Biochemist: The target is a BrnT family toxin from Pseudomonadota: MDYIKKKEFEWDEDKNSKCKKLRGFQFKDITNAFLDPHRCITPDTRHDYGEERFELLAKHDEILFVVIYTFREEAIRIISARKANEREKKRYKNHAHYG

The starting antibody Fv, numbered sequentially along each chain, is: VH: DVQLQESGPSLVKPSQTLSLTCSVTGDSIIFNAWSWIRKFPGNRLEYMGYVLEKTYTYYNPSLKSRISITRDTSKNQYYLDLNSVTTEDTATYYCANFGFSYWGQGTLVTVSA VL: DIVLTQSPATLSVTPGNSVSLSCRASQSVGDNLHWYQQKSHESPRLLIKYASESASGIPSRFSGSGSGTDFTLSINSVETEDFGMYFCQQRRSKQSTFGGGTKLEIK

Folding the sequences together gives this model.
């Protein structure tokens, strides 16, 4: 069973194109990170966005990503995505493997 | 085709804990946050809170520390526990997704001696 | 708490006529205001999201407008299936709140 292939995702195509150009991946390439059983989710409260936003710290193909997202009624909306820095890798490893 | 279904007792005595289950089919609960809402007699709706992860929840301050919302991903279910109920907790209880595009059918819970 | 005030409480209309329902917020909610229909013995049904966006499968006779504190749900050419309760909801705050509702009934 492949739930991730049935789950609707959406994003701003300009942000997706910028991500591909600057970071070498597209949002569609990392949607499986949402299936990471060791994922970490925290609130994104850096700004007053007028909606709740969340920060996903999760792996796809052994690469750790930081994904800002929110929910729409039938989809997960990806706001932005990048690879994790060394501090975030330590936080993920402590959460997933060492407690 | 996402469907939500509430289940649990229809009658609860004052001071007891009201416990409800929401069964979700057609989608995995790991891909959303999941809410409880109740409708009082007289058509007043109250948002109770949501669960996103085991340790990531939001609860309406009006329910203080009486409320707990939890989930079980292996059963694809999430739950409401409301402690120390009174007759003022009599309502129809609904489960819904974060965006409120899917609702359960609702279950009437009466709190009565 | 953000209080949503809906008016009128009851609106009687002859099928075929058009109506507008009002929702006013006690403080700005931007466009994070949503409309629901609830018929007797049914669950709420999402009609309009983010003030003006139609939800999936909603007839085009339903439309929403407004931003900030003043919002309107419009129903063009009311049909008999449209009678019931209508609620607005804000999700600007984590403590989401609903209006008291407007009952749409046959004249």
């Amino acid at each position: 069973m492949d739930y991730i292939k049935k789950k609707e995702f959406e994003w701003d195509e300009d942000k997706n194109s910028k991500c591909k150009k600057l970071r070498g991946f597209q949002f569609k390439d990392i949607t499986n990170a949402f299936l990471d059983p060791h994922r970490c989710i925290t609130p994104d409260t850096r700004h007053d966005y007028g909606e709740e936003r969340f920060e996903l710290l999760a792996k796809h193909d052994e690469i750790l990503f930081v994904v800002i997202y929110t929910f729409r009624e039938e989809a997960i909306r990806i706001i932005s995505a990048r690879k994790a820095n060394e501090r975030e890798k330590k936080r993920y490893k402590n959460h997933a493997h060492y407690g | 085709d996402v469907q939500l279904q509430e289940s649990g007792p229809s009658l609860v005595k004052p001071s007891q804990t009201l416990s409800l289950t929401c069964s979700v089919t057609g989608d995995s609960i790991i891909f959303n946050a999941w809410s409880w809402i109740r409708k009082f007699p007289g058509n007043r709706l109250e948002y109770m809170g949501y669960v996103l992860e085991k340790t990531y929840t939001y609860y309406n301050p009006s329910l203080k520390s009486r409320i707990s919302i939890t989930r079980d991903t292996s059963k694809n279910q999430y739950y409401l526990d409301l402690n120390s109920v009174t007759t003022e907790d009599t309502a129809t209880y609904y489960c819904a997704n974060f965006g409120f595009s899917y609702w359960g059918q609702g279950t009437l819970v009466t709190v009565s001696a | 708490d953000i209080v949503l005030t809906q008016s009128p409480a009851t609106l009687s209309v002859t099928p075929g006529n058009s109506v507008s329902l009002s929702c006013r917020a006690s403080q700005s909610v931007g466009d994070n205001l949503h409309w629901y229909q609830q018929k007797s013995h049914e669950s709420p049904r999402l009609l309009i999201k983010y003030a003006s966006e139609s939800a999936s499968g909603i007839p085009s006779r339903f439309s929403g407008s407004g931003s900030g504190t003043d919002f309107t749900l419009s129903i063009n050419s009311v049909e008999t299936e449209d009678f019931g309760m209508y609620f607005c909801q804000q999700r600007r705050s984590k403590q989401s709140t609903f209006g008291g509702g407007t009952k749409l009934e046959i004249k």

Structural biologist: Every structure and binding outcome here is computed rather than measured.

Biochemist: Gain, loss or no change from heavy Phe98→Tyr?

Structural biologist: A predicted gain, and this variant becomes the baseline. In CDR-H3, the phenylalanine rests against target Glu52 and Phe71. Tyrosine keeps those contacts, reaches target Phe54 and hydrogen-bonds to Glu52. Its hydroxyl probably suits this boundary between an aromatic patch and a carboxylate.

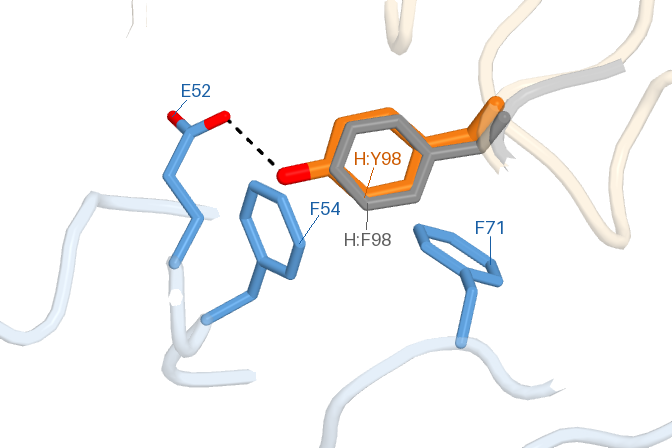
Heavy Phe98→Tyr, with the old side chain in gray, the new one in orange, and target Glu52, Phe54 and Phe71 in blue. The close-ups each come from a single predicted structure, whose polar contacts are dashed; the text counts only contacts that most of the models share.

Biochemist: Does heavy Ile30→Gln weaken or strengthen the association?

Structural biologist: It weakens it greatly in the prediction. This CDR-H1 residue keeps its backbone hydrogen bond to target Arg39, but neighboring heavy Phe31 loses contact with target Tyr3, Lys7 and Ile76. The branched, nonpolar isoleucine may position the loop in a way flexible glutamine cannot.

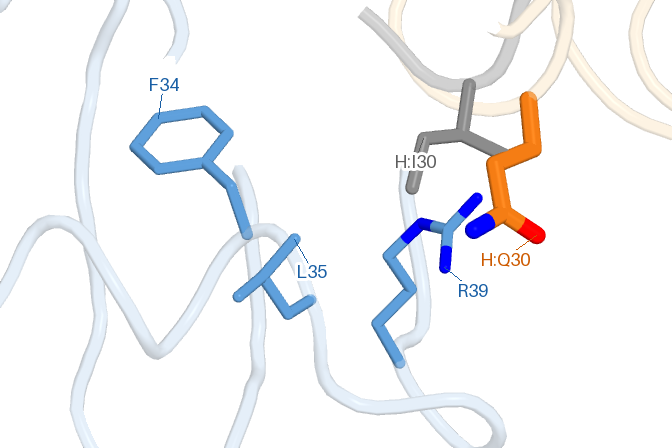
Heavy Ile30→Gln beside target Phe34, Leu35 and Arg39.

Biochemist: Is heavy Leu52→Ile tolerated without loss of affinity?

Structural biologist: No, predicted affinity falls sharply. Either side chain in CDR-H2 meets target Ile41, Phe54 and Phe71. However, heavy Ile30 loses its hydrogen bond to target Arg39, and heavy Tyr56 leaves target Ile41 and Thr42. Branching closer to the backbone may disturb the surrounding fit.

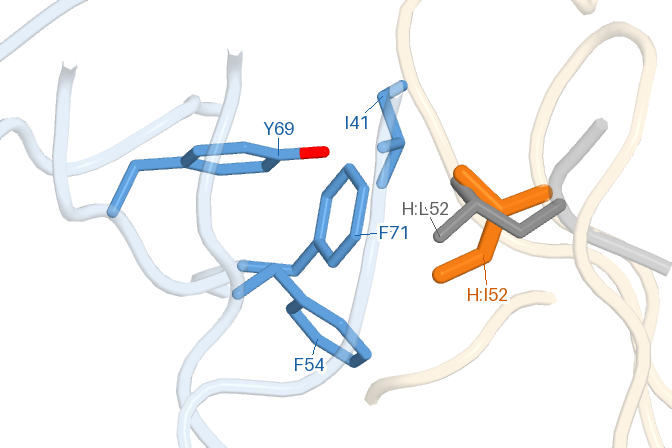
Heavy Leu52→Ile with target Ile41, Phe54, Tyr69 and Phe71.

Biochemist: Would heavy Ile30→Leu with heavy Tyr50→Asn make the binder better?

Structural biologist: Probably not; the model looks worse. Leucine loses the backbone hydrogen bond to target Arg39 and only grazes it. In CDR-H2, the shorter asparagine gives up tyrosine's hydrogen bond and packing with target Glu52. The pose shifts, moving heavy Phe31 from target Tyr3, Lys7 and Leu35 toward Arg39, Ile41 and Tyr69. Neither mutation can be blamed alone.

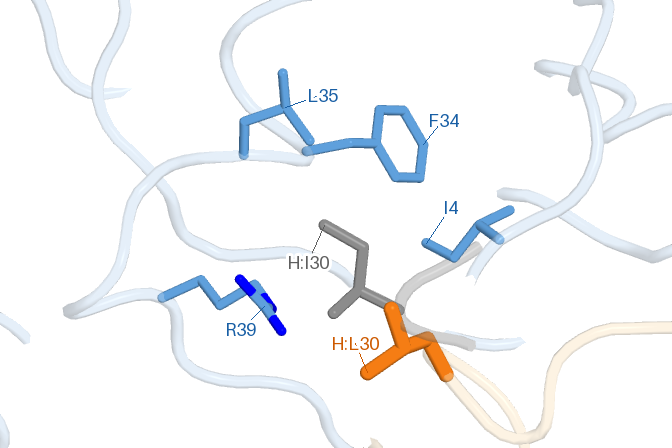
Heavy Ile30→Leu near target Ile4, Phe34, Leu35 and Arg39.

Biochemist: Does heavy Asn97→Gln make the binder less effective?

Structural biologist: Yes, it is predicted to bind much less well. The CDR-H3 asparagine only brushes target Glu73, and glutamine merely skims Glu73 and Lys7. Meanwhile, heavy Tyr98 loses its packing against target Glu52, so the extra length may unsettle that neighbor.

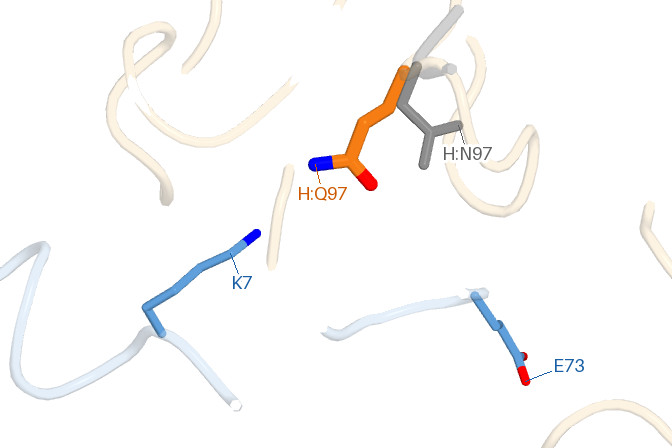
Heavy Asn97→Gln with target Lys7 and Glu73.

Biochemist: Gain, loss or no change from heavy Asn32→Asp plus heavy Phe100→Leu?

Structural biologist: A computed gain, and both join the baseline. The CDR-H1 aspartate stays against target Phe71 and adds a salt bridge to target Lys7, which gives up its bridge to heavy Asp27. Heavy Ser28 and Phe31 lose target Tyr3. Heavy position 100, in CDR-H3, has no stable target contact either way. The new charge pair is a plausible cause, but its effect is not isolated.

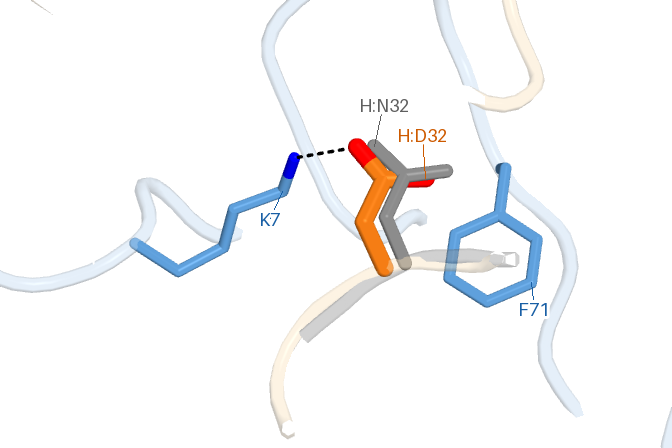
Heavy Asn32→Asp beside target Lys7 and Phe71.

Biochemist: Do light Asn32→Gln, Tyr50→Trp and Arg92→Tyr together weaken or strengthen the association?

Structural biologist: They weaken the modelled association. Glutamine in CDR-L1 preserves the hydrogen bond to the backbone of target Gly50, and tryptophan in CDR-L2 still lies against target Arg72. In CDR-L3, tyrosine loses arginine's salt bridge to target Asp48 and its contact with Gly50. That is the likeliest cost, though the other mutations may contribute.

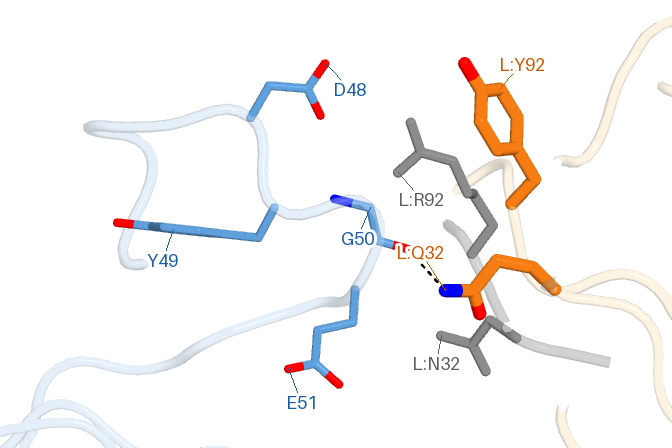
Light Arg92→Tyr and Asn32→Gln with target Asp48, Tyr49, Gly50 and Glu51.

Biochemist: Are heavy Phe31→His and light Tyr50→Ile tolerated together?

Structural biologist: No, a large loss of affinity is predicted. Heavy Phe31 nestles among target Lys7, Phe34, Leu35 and Ile76, whereas the smaller, more polar histidine retains only Lys7. The light-chain isoleucine loses tyrosine's contact with target Arg72. Either loss of packing could matter.

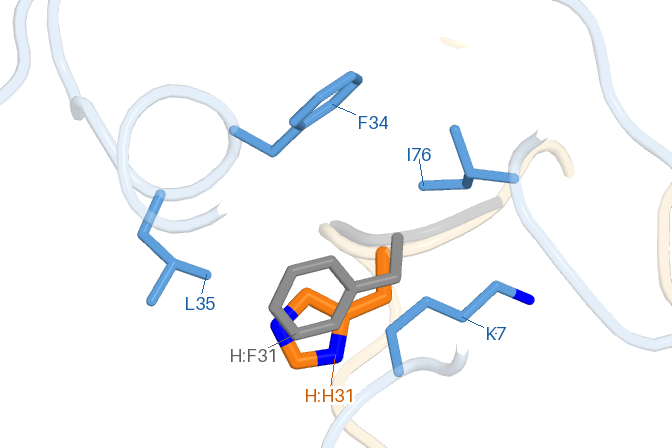
Heavy Phe31→His with target Lys7, Phe34, Leu35 and Ile76.

Biochemist: Would the reversion, heavy Tyr98→Phe, improve the binder?

Structural biologist: Probably not; it is predicted to be worse. Phenylalanine touches target Glu52 and Phe71, but the hydrogen bond to Glu52 and the contact with target Phe54 disappear. This supports the value of the hydroxyl, and tyrosine stays.

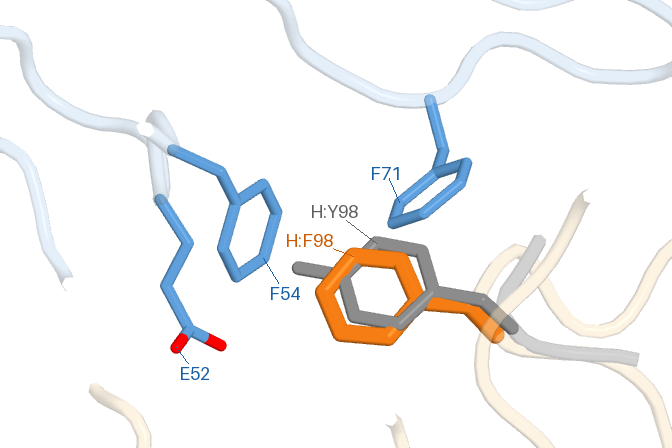
Heavy Tyr98→Phe beside target Glu52, Phe54 and Phe71.

Biochemist: Do heavy Tyr50→His, Leu52→Tyr and Asn97→His make the binder less effective?

Structural biologist: Yes, far less effective by prediction. In the baseline, heavy Tyr50 hydrogen-bonds to target Glu52, heavy Leu52 covers target Ile41, Phe54 and Phe71, and heavy Asn97 bonds to the backbone of target Glu73. The variant cannot be placed reliably on the target, so there are no new contacts to explain the result.

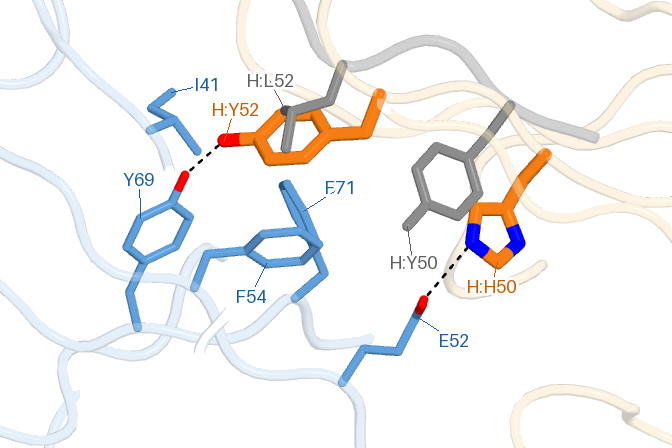
Heavy Leu52→Tyr and Tyr50→His with target Ile41, Glu52, Phe54, Tyr69 and Phe71.

Biochemist: Gain, loss or no change from light Lys49→His with light Ser56→Lys?

Structural biologist: Essentially no predicted change, so the baseline stands. Histidine loosens the framework lysine's contact with target Glu73. In CDR-L2, where serine only grazes target Glu74, lysine forms a salt bridge with it and a backbone hydrogen bond to Glu73. Heavy Asp27 also regains its bridge to target Lys7. Gains and losses may cancel.

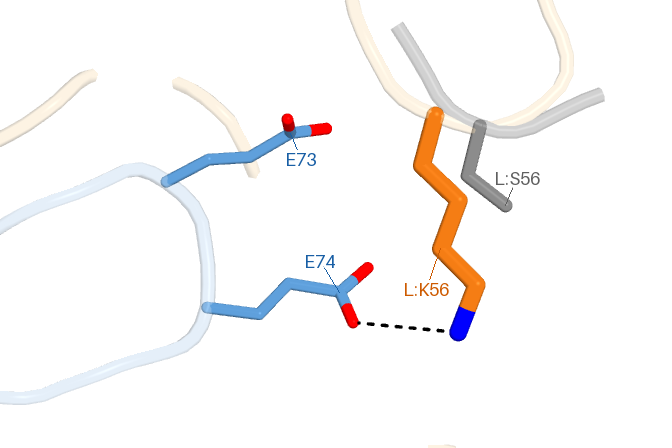
Light Ser56→Lys near target Glu73 and Glu74.

Biochemist: Does heavy Gly26→Arg with heavy Ile30→Lys weaken or strengthen binding?

Structural biologist: It is expected to weaken it severely. In CDR-H1, glycine has no lasting target contact, and arginine just reaches target Tyr3 and Lys5. The new lysine keeps the backbone hydrogen bond to target Arg39. These contacts explain little, though adding positive charge near basic residues, or losing isoleucine's shape, could hurt.

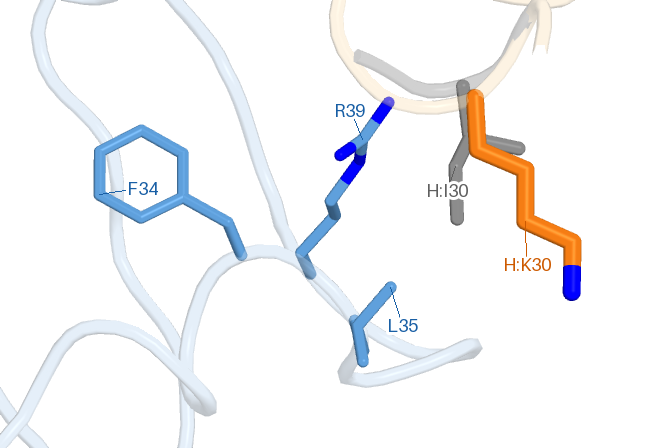
Heavy Ile30→Lys beside target Phe34, Leu35 and Arg39.

Biochemist: Are light Asn32→Tyr and His34→Ser tolerated without loss of affinity?

Structural biologist: No, computed affinity drops steeply. In CDR-L1, tyrosine trades the hydrogen bond to the backbone of target Gly50 for one to that of target Tyr49, and leans on Gly50 and Glu51. Serine loses histidine's faint contact with target Glu73. New polar contacts appear elsewhere, but light Lys49 and Tyr50 come away from target Glu73 and Arg72, respectively, which may outweigh them.

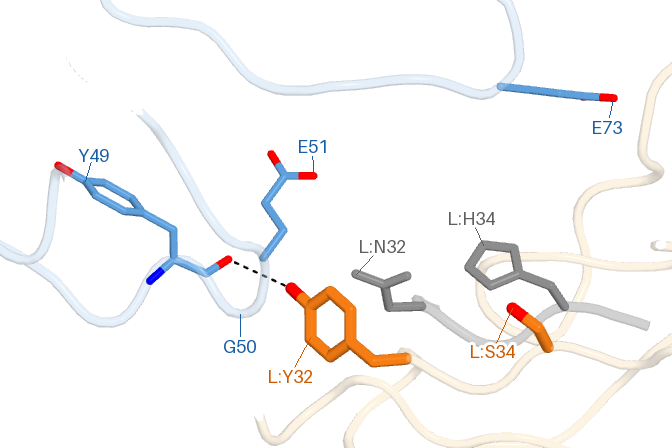
Light Asn32→Tyr and His34→Ser with target Tyr49, Gly50, Glu51 and Glu73.

Biochemist: Would heavy Asp27→Gln, Tyr56→Val and Ser101→Ala make the binder better?

Structural biologist: Probably, yes; the prediction improves, and all three enter the baseline. In CDR-H1, glutamine only skims target Lys7, much as aspartate does. In CDR-H2, valine keeps target Pro43 and Phe54 but releases Ile41 and Thr42. In CDR-H3, alanine stays against target Glu73 without serine's hydrogen bond to its backbone. Heavy Asp32 also leaves target Phe71. These losses do not explain the gain, and no single mutation can take the credit.

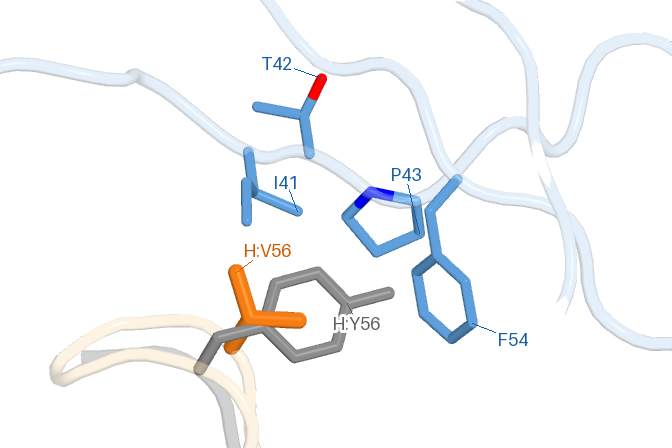
Heavy Tyr56→Val with target Ile41, Thr42, Pro43 and Phe54.

Biochemist: Do heavy Val56→Ala, Tyr98→Arg and Gly99→Arg make the binder less effective?

Structural biologist: Yes, predicted binding is far poorer. Alanine loses valine's packing and only brushes target Ile41 and Pro43. Heavy Arg98 makes a salt bridge to target Glu52 but loses the ring's contact with target Phe71. Where glycine hardly meets target Glu73, heavy Arg99 hydrogen-bonds to target Thr70 and the Phe71 backbone and lies along Phe71, Arg72 and Glu73. Light Tyr50 loses its hydrogen bond to target Arg72. Burying bulky, charged groups may cost more than their new bonds repay.

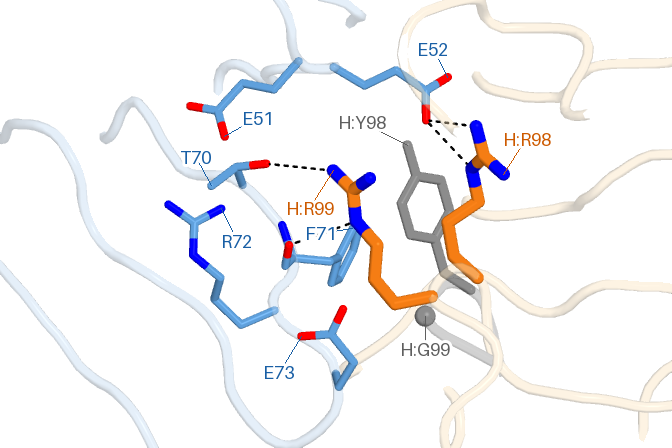
Heavy Gly99→Arg and Tyr98→Arg with target Glu52, Thr70, Phe71, Arg72 and Glu73.

Biochemist: Gain, loss or no change from light Tyr50→Ser with light Lys94→Arg?

Structural biologist: No appreciable change is predicted, and neither is kept. Serine loses tyrosine's hydrogen bond and packing with target Arg72, while the CDR-L3 arginine rests against target Glu52 as lysine does. Heavy Ala33 gains target Phe71, and heavy Val56 loses target Phe54. Light Tyr50 seems dispensable, at least in this combination.

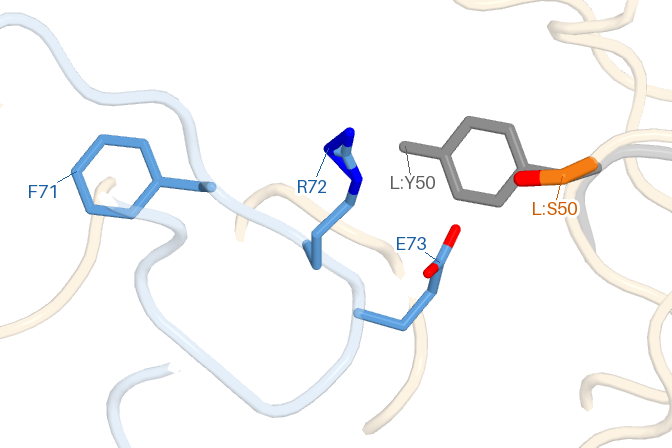
Light Tyr50→Ser near target Phe71, Arg72 and Glu73.

Biochemist: Which design comes out best overall?

Structural biologist: The one carrying heavy Asp27→Gln, Asn32→Asp, Tyr56→Val, Phe98→Tyr, Phe100→Leu and Ser101→Ala, with the light chain unchanged. It is predicted to be far better than the start, and its interface is modelled with confidence.

Its sequence is: VH: DVQLQESGPSLVKPSQTLSLTCSVTGQSIIFDAWSWIRKFPGNRLEYMGYVLEKTVTYYNPSLKSRISITRDTSKNQYYLDLNSVTTEDTATYYCANYGLAYWGQGTLVTVSA VL: DIVLTQSPATLSVTPGNSVSLSCRASQSVGDNLHWYQQKSHESPRLLIKYASESASGIPSRFSGSGSGTDFTLSINSVETEDFGMYFCQQRRSKQSTFGGGTKLEIK

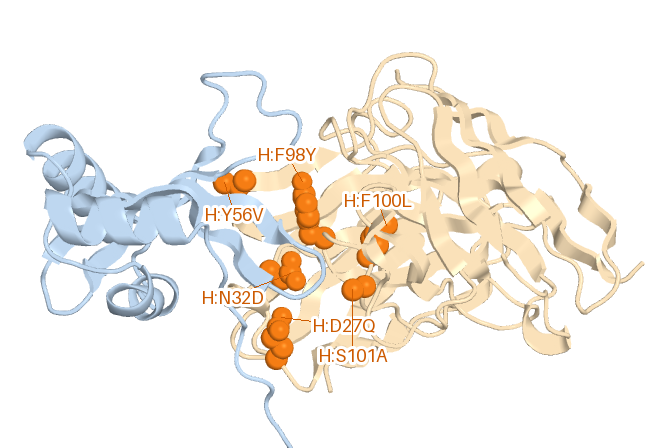
The whole final complex, with the target pale blue, the binder pale orange and the side chains that differ from the start as orange spheres.

Biochemist: So what does this target want from a binder?

Structural biologist: The predictions favor closely fitted nonpolar side chains: heavy Ile30 and Phe31 by target Leu35, and heavy Leu52 over target Ile41, Phe54 and Phe71. Valine suffices at heavy position 56. The best-supported gain is heavy Tyr98, whose ring meets target Phe71 while its hydroxyl joins heavy Tyr50 in bonding to target Glu52.

Around that core, they favor complementary charges: heavy Asp32 and Glu53 opposite target Lys7 and Arg39, light Arg92 opposite target Asp48, and light Lys49 and Arg91 opposite target Glu73.

They disfavor long polar residues at heavy position 30, and even the conservative heavy Leu52→Ile and Asn97→Gln. On evidence from combined mutations only, they also argue against replacing heavy Phe31, heavy Tyr50 or light Arg92, enlarging light Asn32, and adding positive charge to CDR-H1 or CDR-H3. Preserving the fit of the core appears to matter more than adding contacts.